Editing a minibinder against a COQ10 START domain protein

The starting design is an 83-residue helical minibinder that sits with its first two helices against a short helical stretch of its target, a coenzyme Q-binding COQ10 START domain-containing protein from Methylococcales.

Target sequence: MSSFHKQVTVHYTADQMYELVNDINAYSTFIPLCVSSEVHEQDHKLRATIKIAKGKIGFGFTTVNTMEKGRSITMNLENGPFKTLKGVWQFNPLGTEECIISLHFDFDFSNKLLGVALGGLFKQLCDSMVESFRKQAAVRYG

Starting design: DKLKEAIKDKLKEIVEVYNMVKDDDDEELNEKLYEVMVEELYEVVEENSDDEIEEYEFKEFMLDKLKEEGIDELFKALIKKLQ

Here is the predicted structure of the unmutated complex.
């Protein structure tokens, strides 16, 4: 079992950051390792397919997302090279114009070779996402 | 036999994954992949063989075969070793 956790404080509201992170169709335009992102909404749940790559190494995965508007996004594995995958974005207000955004993933790849080959790439994606959203907030909100 | 079939099934699985994830320009990654492949094969042999097989000797033999001859000859080399 591997895990990832990262959080940053930003000068944007939790609602602003929630909307930015939940705009999954836009990911491939500003997240360096994300080569494609697609969203299909079904029965109050958002299904997201993310494809990541660095050089010749890459993979895709699909999660079913459950949202608590302005507060959290929970990502549960539907498809991908994982035996298990669960992720949570949290958006915690800090006063009136700031928030703490945090990302947590627990994961196991479905095969030890996949873990050796792809584990670093997945952690790099997660780290890149947090930094990319911090930067993209300025582009989107000023 | 059952051992031979179990080896064939496992080898097919790990070779497919290896070919999916290998990077010919990254020797360090490929060596780590080889080590995991050999470990996975040892586990199958240990689980399906009545014979006692030294883990270190098995892994060293298979790693040498992978480095010298590549993956394509691995099944034949393993079956010959176990005879």
């Amino acid at each position: 079992m591997s895990s990832f956790h990262k959080q940053v404080t930003v000068h944007y509201t939790a609602d602003q950051m929630y909307e930015l992170v939940n705009d999954i169709n836009a990911y491939s335009t500003f997240i360096p390792l994300c080569v494609s992102s697609e969203v299909h909404e079904q029965d109050h749940k958002l299904r997201a397919t993310i494809k990541i790559a660095k050089g010749k190494i890459g993979f895709g995965f699909t999660t079913v997302n459950t949202m608590e508007k302005g507060r959290s996004i929970t990502m549960n594995l539907e498809n991908g090279p994982f035996k298990t995958l669960k992720g949570v974005w949290q958006f915690n207000p800090l006063g009136t114009e700031e928030c703490i955004i945090s990302l947590h993933f627990d994961f196991d790849f479905s095969n030890k070779l996949l873990g050796v080959a792809l584990g670093g790439l997945f952690k790099q994606l997660c780290d890149s996402m947090v930094e990319s959203f911090r930067k993209q907030a300025a582009v989107r909100y000023g | 036999d059952k051992l031979k079939e179990a080896i064939k099934d496992k080898l097919k699985e790990i070779v497919e994954v290896y070919n999916m994830v290998k990077d010919d320009d990254d020797e360090e990654l490929n060596e780590k992949l080889y080590e995991v492949m050999v470990e996975e094969l040892y586990e199958v042999v240990e689980e399906n063989s009545d014979d006692e097989i030294e883990e270190y000797e098995f892994k060293e033999f298979m790693l040498d075969k992978l480095k010298e001859e590549g993956i394509d000859e691995l099944f034949k080399a393993l079956i010959k070793k176990l005879q």

On binder helix 1, Val17 rests against target Leu113 and Leu114, Val21 meets target Ala117, and Glu13 hydrogen-bonds to target Asn111. On helix 2, Leu33, Val36 and Met37 gather around target Leu113, with Leu33 also reaching target Val116. Binder Val36 and Glu40 lie along target Lys112, which forms a salt bridge with binder Glu43. Binder Asp25, in the connecting loop, pairs with target Lys56.

All structures and binding changes here are computed predictions, not experimental observations. Each candidate is made from and compared with the baseline, the best design so far. Edits are always to the binder, and target residues are labelled as such.

1. What does p.Leu29Tyr + p.Val36Thr do? The candidate is predicted to bind more tightly. On helix 2, Leu29 only grazes target Val116 and Ala117, whereas the longer tyrosine lies against target Ile57 and Ala117 and hydrogen-bonds to the latter's backbone. Thr36 keeps valine's contact with target Leu113 but leaves target Lys112. Elsewhere, Met20 gains target Leu114 and Leu118, Glu13 trades its hydrogen bond for simple contact, Val21 loses target Ala117 and Leu33 loses target Leu113. The ring's reach may help, though neither edit is tested alone. Both enter the baseline.

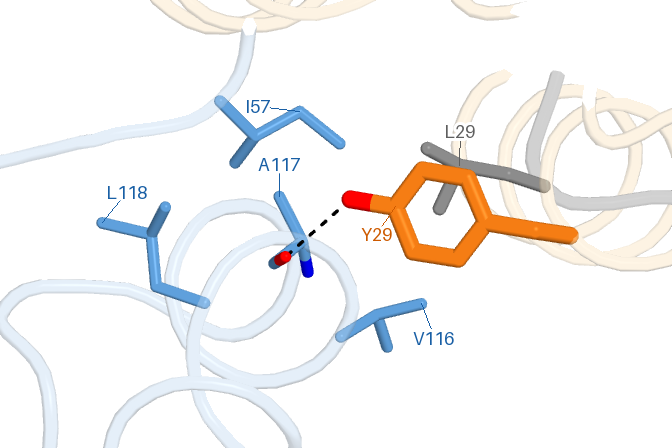
Close-up of p.Leu29Tyr with target Ile57, Val116, Ala117 and Leu118, showing the old side chain in gray, the new in orange and the target's residues in blue. Each close-up shows one of several predicted models, with close polar atoms joined by dashes; a bond that most other predictions lack is treated as absent in the text.

2. How does p.Met20Phe + p.Tyr29Met + p.Lys32Val compare? It ranks lower. On helix 1, Phe20 keeps target Leu114 but loses target Leu118. Met29 merely brushes target Val116, giving up the ring's contacts and hydrogen bond, while Val21 and Asp24 also part from target Ile57. Val32 gains target Val116, and the starting contacts of Glu13, Val21 and Asp25 return, but these apparently do not offset the lost nonpolar burial.

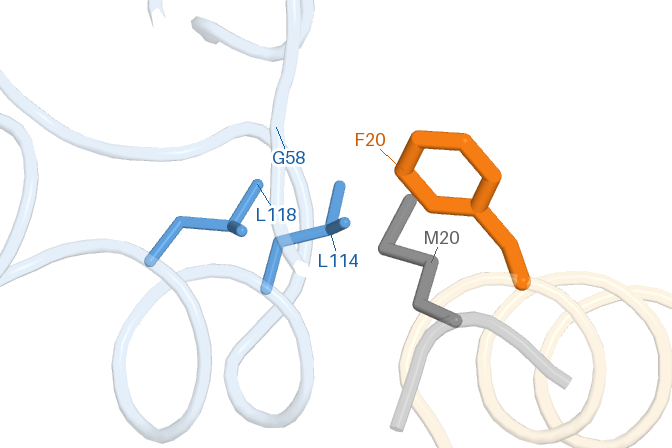
Close-up of p.Met20Phe with target Gly58, Leu114 and Leu118.

3. What follows from p.Ile14Val + p.Asp23Gln + p.Lys32Trp? Predicted affinity is far lower, and the binder cannot be placed reliably. In the baseline, Ile14 on helix 1 touches target Leu113, loop residue Asp23 skims target Lys56, and Lys32 has no lasting partner. A shorter side chain at 14, a lost charge or tryptophan's bulk could each contribute.

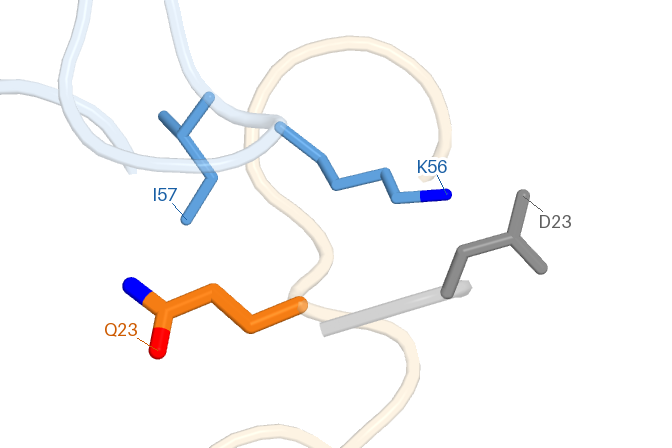
Close-up of p.Asp23Gln, laid onto the baseline's pose, with target Lys56 and Ile57.

4. What is the effect of p.Val17Ile + p.Leu33Val? The pair is predicted to diminish binding sharply, leaving the pose uncertain. Baseline Val17 nestles against target Leu113 and Leu114, and Leu33 against target Val116 and Ala117. Both edits preserve nonpolar character, so shape is the likelier issue: one adds a carbon and the other removes one.

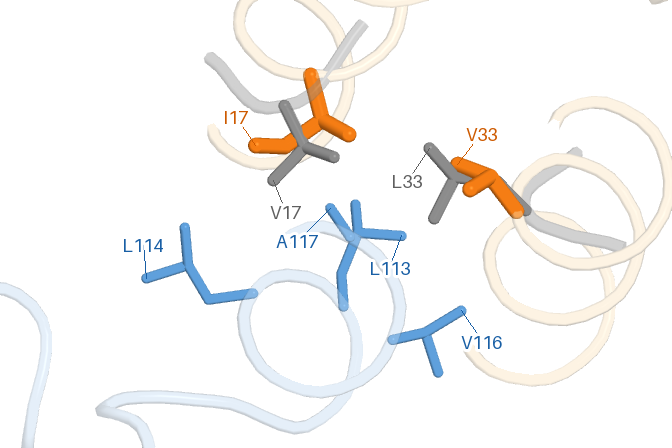
Close-up of p.Val17Ile + p.Leu33Val with target Leu113, Leu114, Val116 and Ala117.

5. Where does p.Glu13His + p.Glu39Gln rank? It ranks far lower, with no dependable pose. Baseline Glu13 lies against target Asn111, while Glu39 on helix 2 makes no persistent contact. Both edits remove negative charge, which might matter at a site bearing target Lys112, but the cause is unresolved.

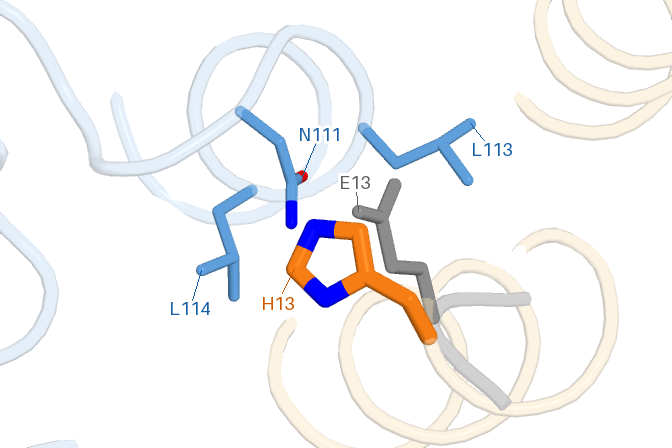
Close-up of p.Glu13His, laid onto the baseline's pose, with target Asn111, Leu113 and Leu114.

6. What happens with p.Tyr29Phe + p.Leu33Val? Predicted affinity is higher. Phe29 retains the ring's contacts with target Ile57 and Ala117 but has no hydroxyl for the hydrogen bond, which thus seems dispensable. Val33 only skims target Val116 and Ala117, where leucine sat firmly. These reduced contacts do not explain the gain. Valine's acceptance here does cast suspicion on Ile17 in candidate 4, although position 29 differs. Both edits are carried forward.

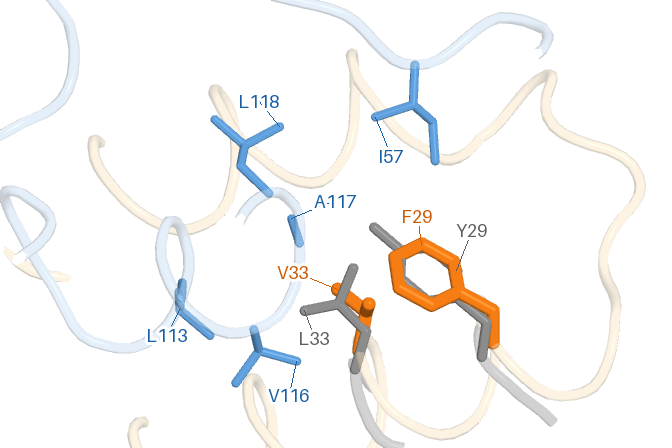
Close-up of p.Tyr29Phe + p.Leu33Val with target Ile57, Leu113, Val116, Ala117 and Leu118.

7. How does p.Met20Phe + p.Met37Ile fare? This candidate is predicted to bind much more weakly, and its placement is doubtful. Baseline Met20 spans target Leu114 and Leu118, and Met37 touches target Leu113. Flexible methionines may settle around these leucines better than a rigid ring or branched isoleucine can. Phe20 also features in candidate 2, again alongside other edits.

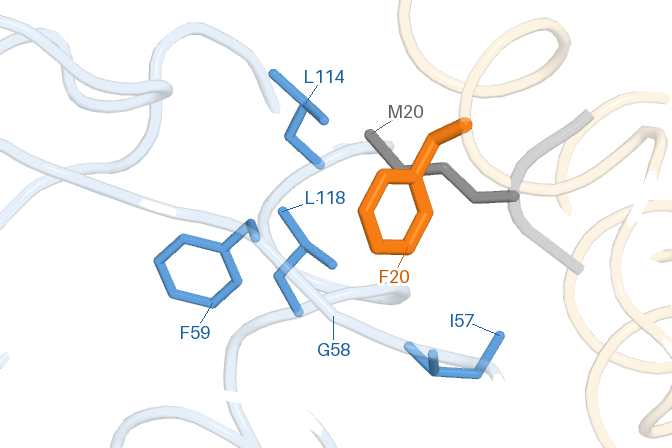
Close-up of p.Met20Phe with target Ile57, Gly58, Phe59, Leu114 and Leu118.

8. What comes of p.Ile14Tyr + p.Asp24Trp? It ranks much lower, and no trustworthy pose emerges. Ile14 adjoins target Leu113 in the baseline, and Asp24 in the loop rests on Ile57 of a target strand. Aromatic rings can cover such nonpolar residues, but here either may be too large for the space.

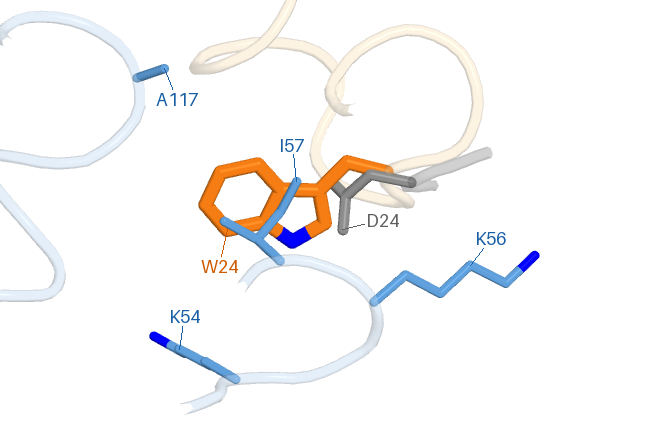
Close-up of p.Asp24Trp with target Lys54, Lys56, Ile57 and Ala117.

9. What does p.Met20Val + p.Thr36Asp + p.Glu40Asp change? Predicted affinity drops steeply, and the binder's position is unclear. Valine may be too short to replace Met20 against target Leu114 and Leu118. In this baseline Thr36 touches target Lys112, Leu113 and Val116, so aspartate would put a charge beside nonpolar side chains. Asp40 also shortens a residue that lies along target Lys112 and Leu113.

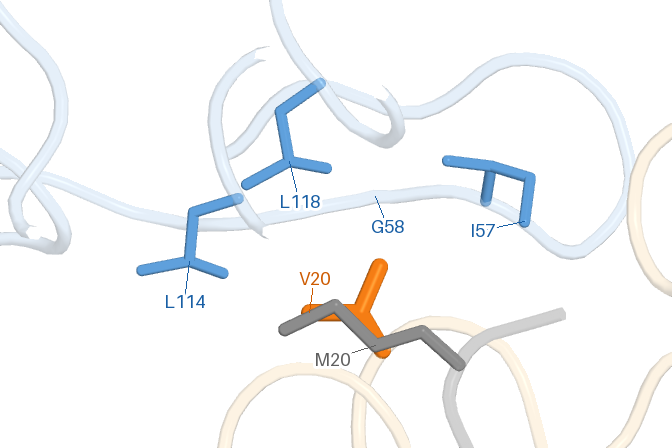
Close-up of p.Met20Val with target Ile57, Gly58, Leu114 and Leu118.

10. How does p.Phe29Tyr + p.Glu40Asp perform? It is predicted to bind more weakly. Tyr29 keeps target Ile57 and Ala117 and restores the backbone hydrogen bond. Asp40 forms a salt bridge with target Lys112 but gives up glutamate's packing against that lysine and target Leu113. Polar groups must shed water to pair, so new bonds need not bring a net gain.

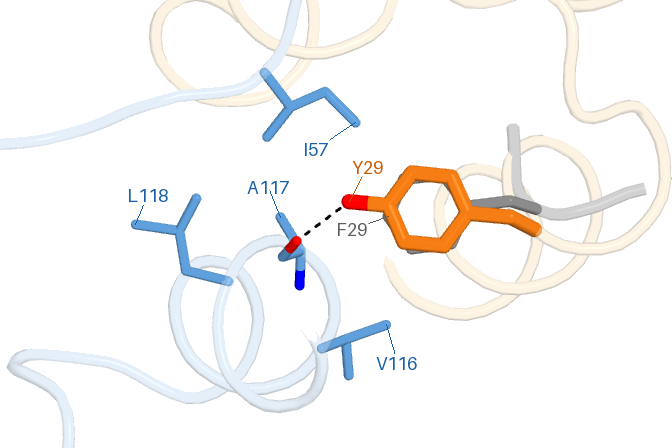
Close-up of p.Phe29Tyr with target Ile57, Val116, Ala117 and Leu118.

11. What is the result of p.Lys4Thr + p.Lys8Leu + p.Glu52Lys? The set is predicted to boost binding. Position 4 is in the N-terminal loop, 8 on helix 1 and 52 in a later loop, and none holds a contact with the target before or after. An effect on the binder's fold or charge distribution is possible, but the interface offers no explanation. All three join the baseline.

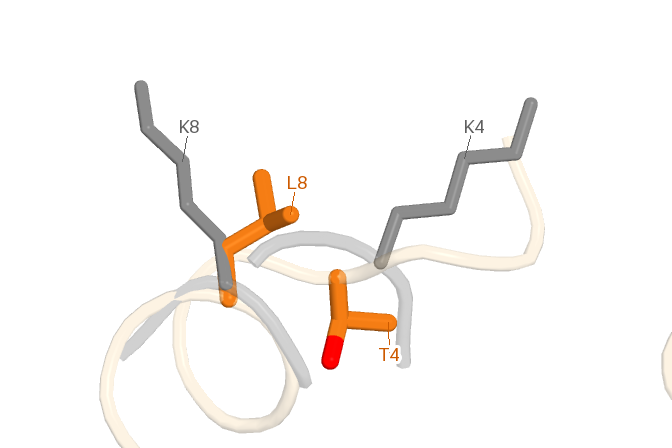
Close-up of p.Lys4Thr + p.Lys8Leu, with no target residue near enough to be drawn.

12. Where does p.Ile14Gln + p.Phe29Tyr + p.Glu39Asp land? It ranks far below the baseline, without a reliable pose. Glutamine puts a polar amide where Ile14 meets target Leu113, and tyrosine adds a hydroxyl to the ring beside target Ile57 and Ala117. Glu39 has no regular target partner, though aspartate generally suits helices less well. Their separate effects are unknown.

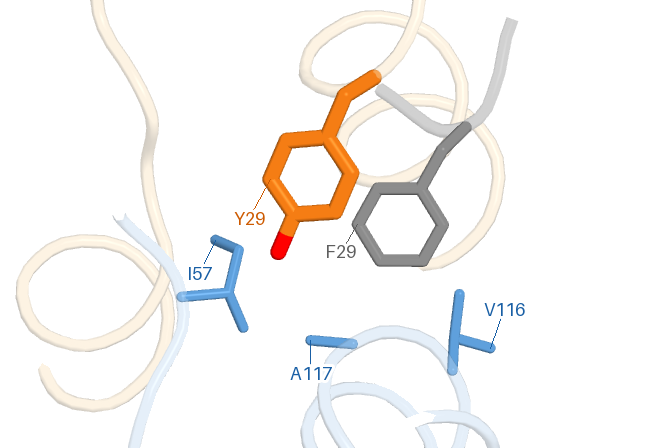
Close-up of p.Phe29Tyr with target Ile57, Val116 and Ala117.

13. What about p.Ile14Gln + p.Glu35Arg + p.Glu39Asp? Predicted affinity is much lower. Gln14 still touches target Leu113, while positions 35 and 39 on helix 2 remain out of steady contact. Lys32 gains target Val116, but Met20 loses target Leu114 and Leu118, and Glu40 loses target Leu113. The nonpolar interface appears to loosen, perhaps because glutamine suits it poorly.

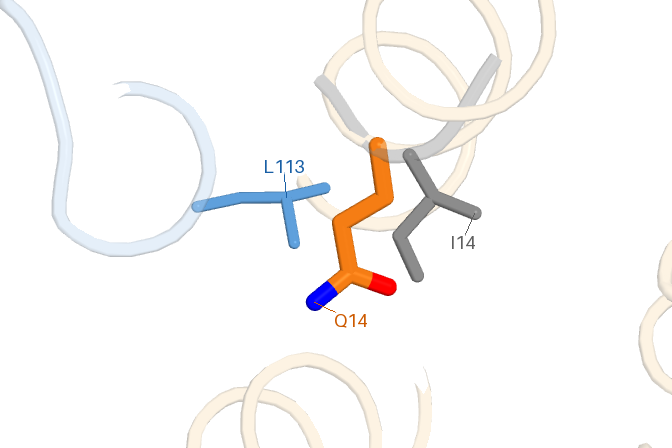
Close-up of p.Ile14Gln with target Leu113.

14. How does p.Phe29Tyr + p.Met62Ala turn out? The candidate is predicted to bind far more weakly. Tyr29 keeps the ring's contacts and hydrogen-bonds to target Ala117, and position 62 on helix 3 engages the target with neither side chain. Contacts do not account for so large a drop. Trimming methionine to alanine might weaken the binder's own core.

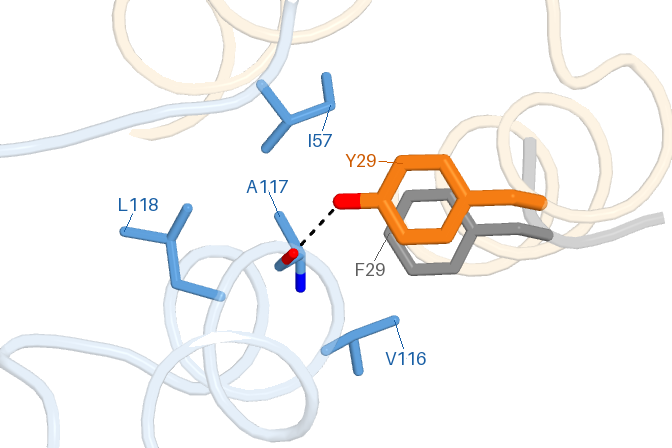
Close-up of p.Phe29Tyr with target Ile57, Val116, Ala117 and Leu118.

15. What does p.Phe29Tyr + p.Glu39Asp yield? It ranks lower. Tyr29 again meets target Ile57 and Ala117 with its added hydrogen bond, and Asp39, like glutamate, has no steady partner. Candidate 12 differs only by also carrying Gln14 and falls much further, which points to a real predicted cost for replacing Ile14 with glutamine.

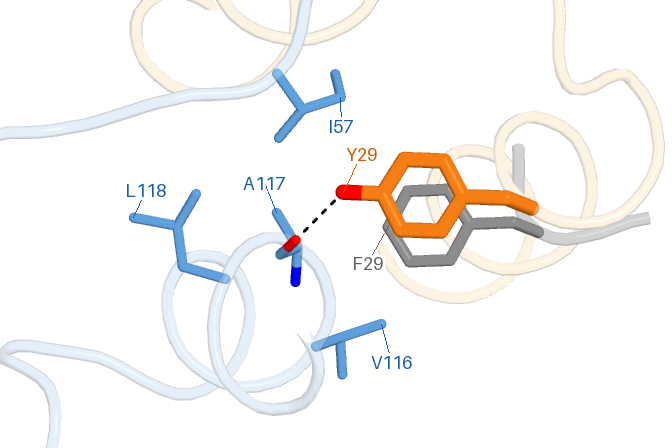
Close-up of p.Phe29Tyr with target Ile57, Val116, Ala117 and Leu118.

16. What effect does p.Asp25Glu + p.Phe29Tyr have? It is predicted to diminish binding. Loop position 25 has no lasting target contact with either acid, and Tyr29 adds its usual hydrogen bond while staying against target Ile57 and Ala117. Every return to tyrosine accompanies a lower rank, suggesting that the hydroxyl does not repay its burial, although it is never the sole edit.

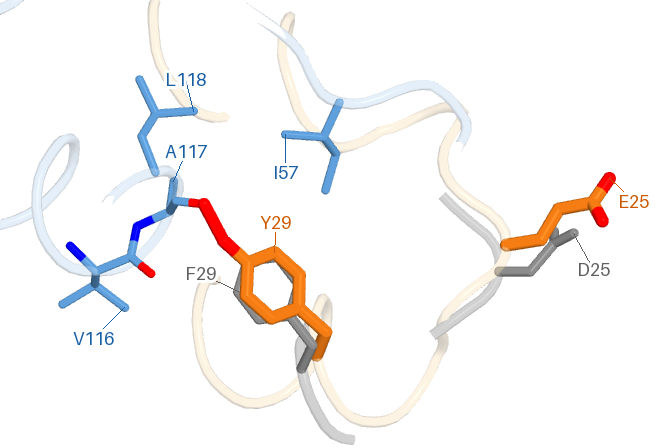
Close-up of p.Asp25Glu + p.Phe29Tyr with target Ile57, Val116, Ala117 and Leu118.

17. How does p.Thr36Ile + p.Glu40Gln compare? Predicted affinity is far lower, and the pose is unsettled. Both baseline residues lie against target Lys112 and Leu113, with Thr36 also touching target Val116. Isoleucine may crowd that spot, while glutamine keeps glutamate's length but removes the charge that complements the lysine.

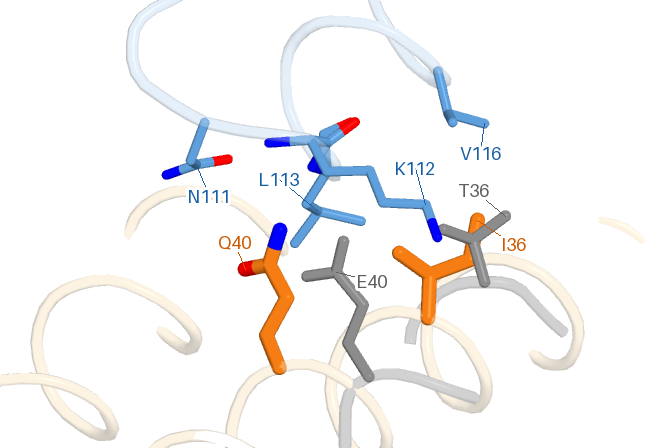
Close-up of p.Thr36Ile + p.Glu40Gln with target Asn111, Lys112, Leu113 and Val116.

18. What happens with p.Glu13Arg + p.Asp24Glu? This pair is predicted to bind much more weakly, with no credible placement. Arginine reverses the charge of the residue beside target Asn111, and glutamate lengthens the one against target Ile57. Repulsion from nearby target lysine or a poorer loop fit could be responsible.

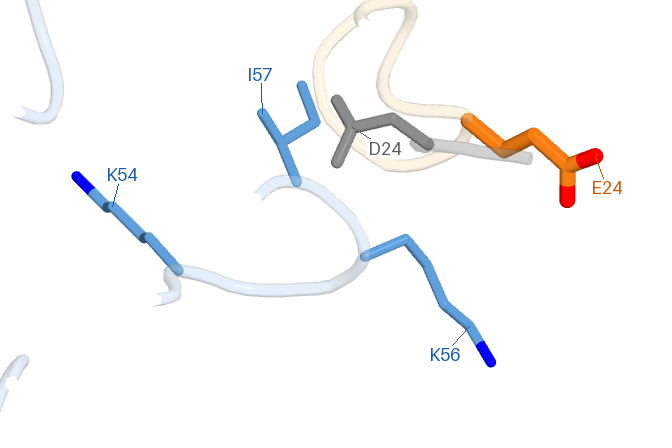
Close-up of p.Asp24Glu, laid onto the baseline's pose, with target Lys54, Lys56 and Ile57.

The best design overall is candidate 11, which carries p.Lys4Thr + p.Lys8Leu + p.Leu29Phe + p.Leu33Val + p.Val36Thr + p.Glu52Lys. It ranks far higher than the start, and its interface is predicted with confidence.

Final design: DKLTEAILDKLKEIVEVYNMVKDDDDEEFNEKVYETMVEELYEVVEENSDDKIEEYEFKEFMLDKLKEEGIDELFKALIKKLQ

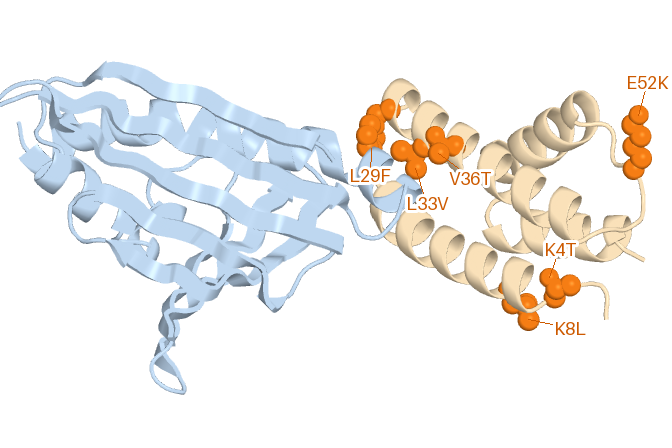
The whole final complex, with the target in pale blue, the binder in pale orange and side chains that differ from the start as orange spheres.

The predictions favor a closely fitted nonpolar surface around the target's helix. Binder Ile14, Val17 and Met37 supply aliphatic contact with target Leu113, Val17 also meets target Leu114, and a long, flexible Met20 spans target Leu114 and Leu118. Position 29 is best served by an aromatic ring against target Ile57 and Ala117, with phenylalanine apparently preferred to tyrosine. A compact Thr36 fits against target Lys112, Leu113 and Val116. At the rim, the favored design keeps acids: Glu13 by target Asn111, Asp24 by target Ile57, and Glu40 along target Lys112 and Leu113.

The predictions argue against a polar residue at 14 and, less certainly because the edits come in groups, against resizing 14, 17 or 20, reshaping 37, adding bulk at 24 or 36, putting charge at 36, removing the rim's negative charges, or trimming Met62. They give no reason to trade nonpolar packing for an extra hydrogen bond or salt bridge.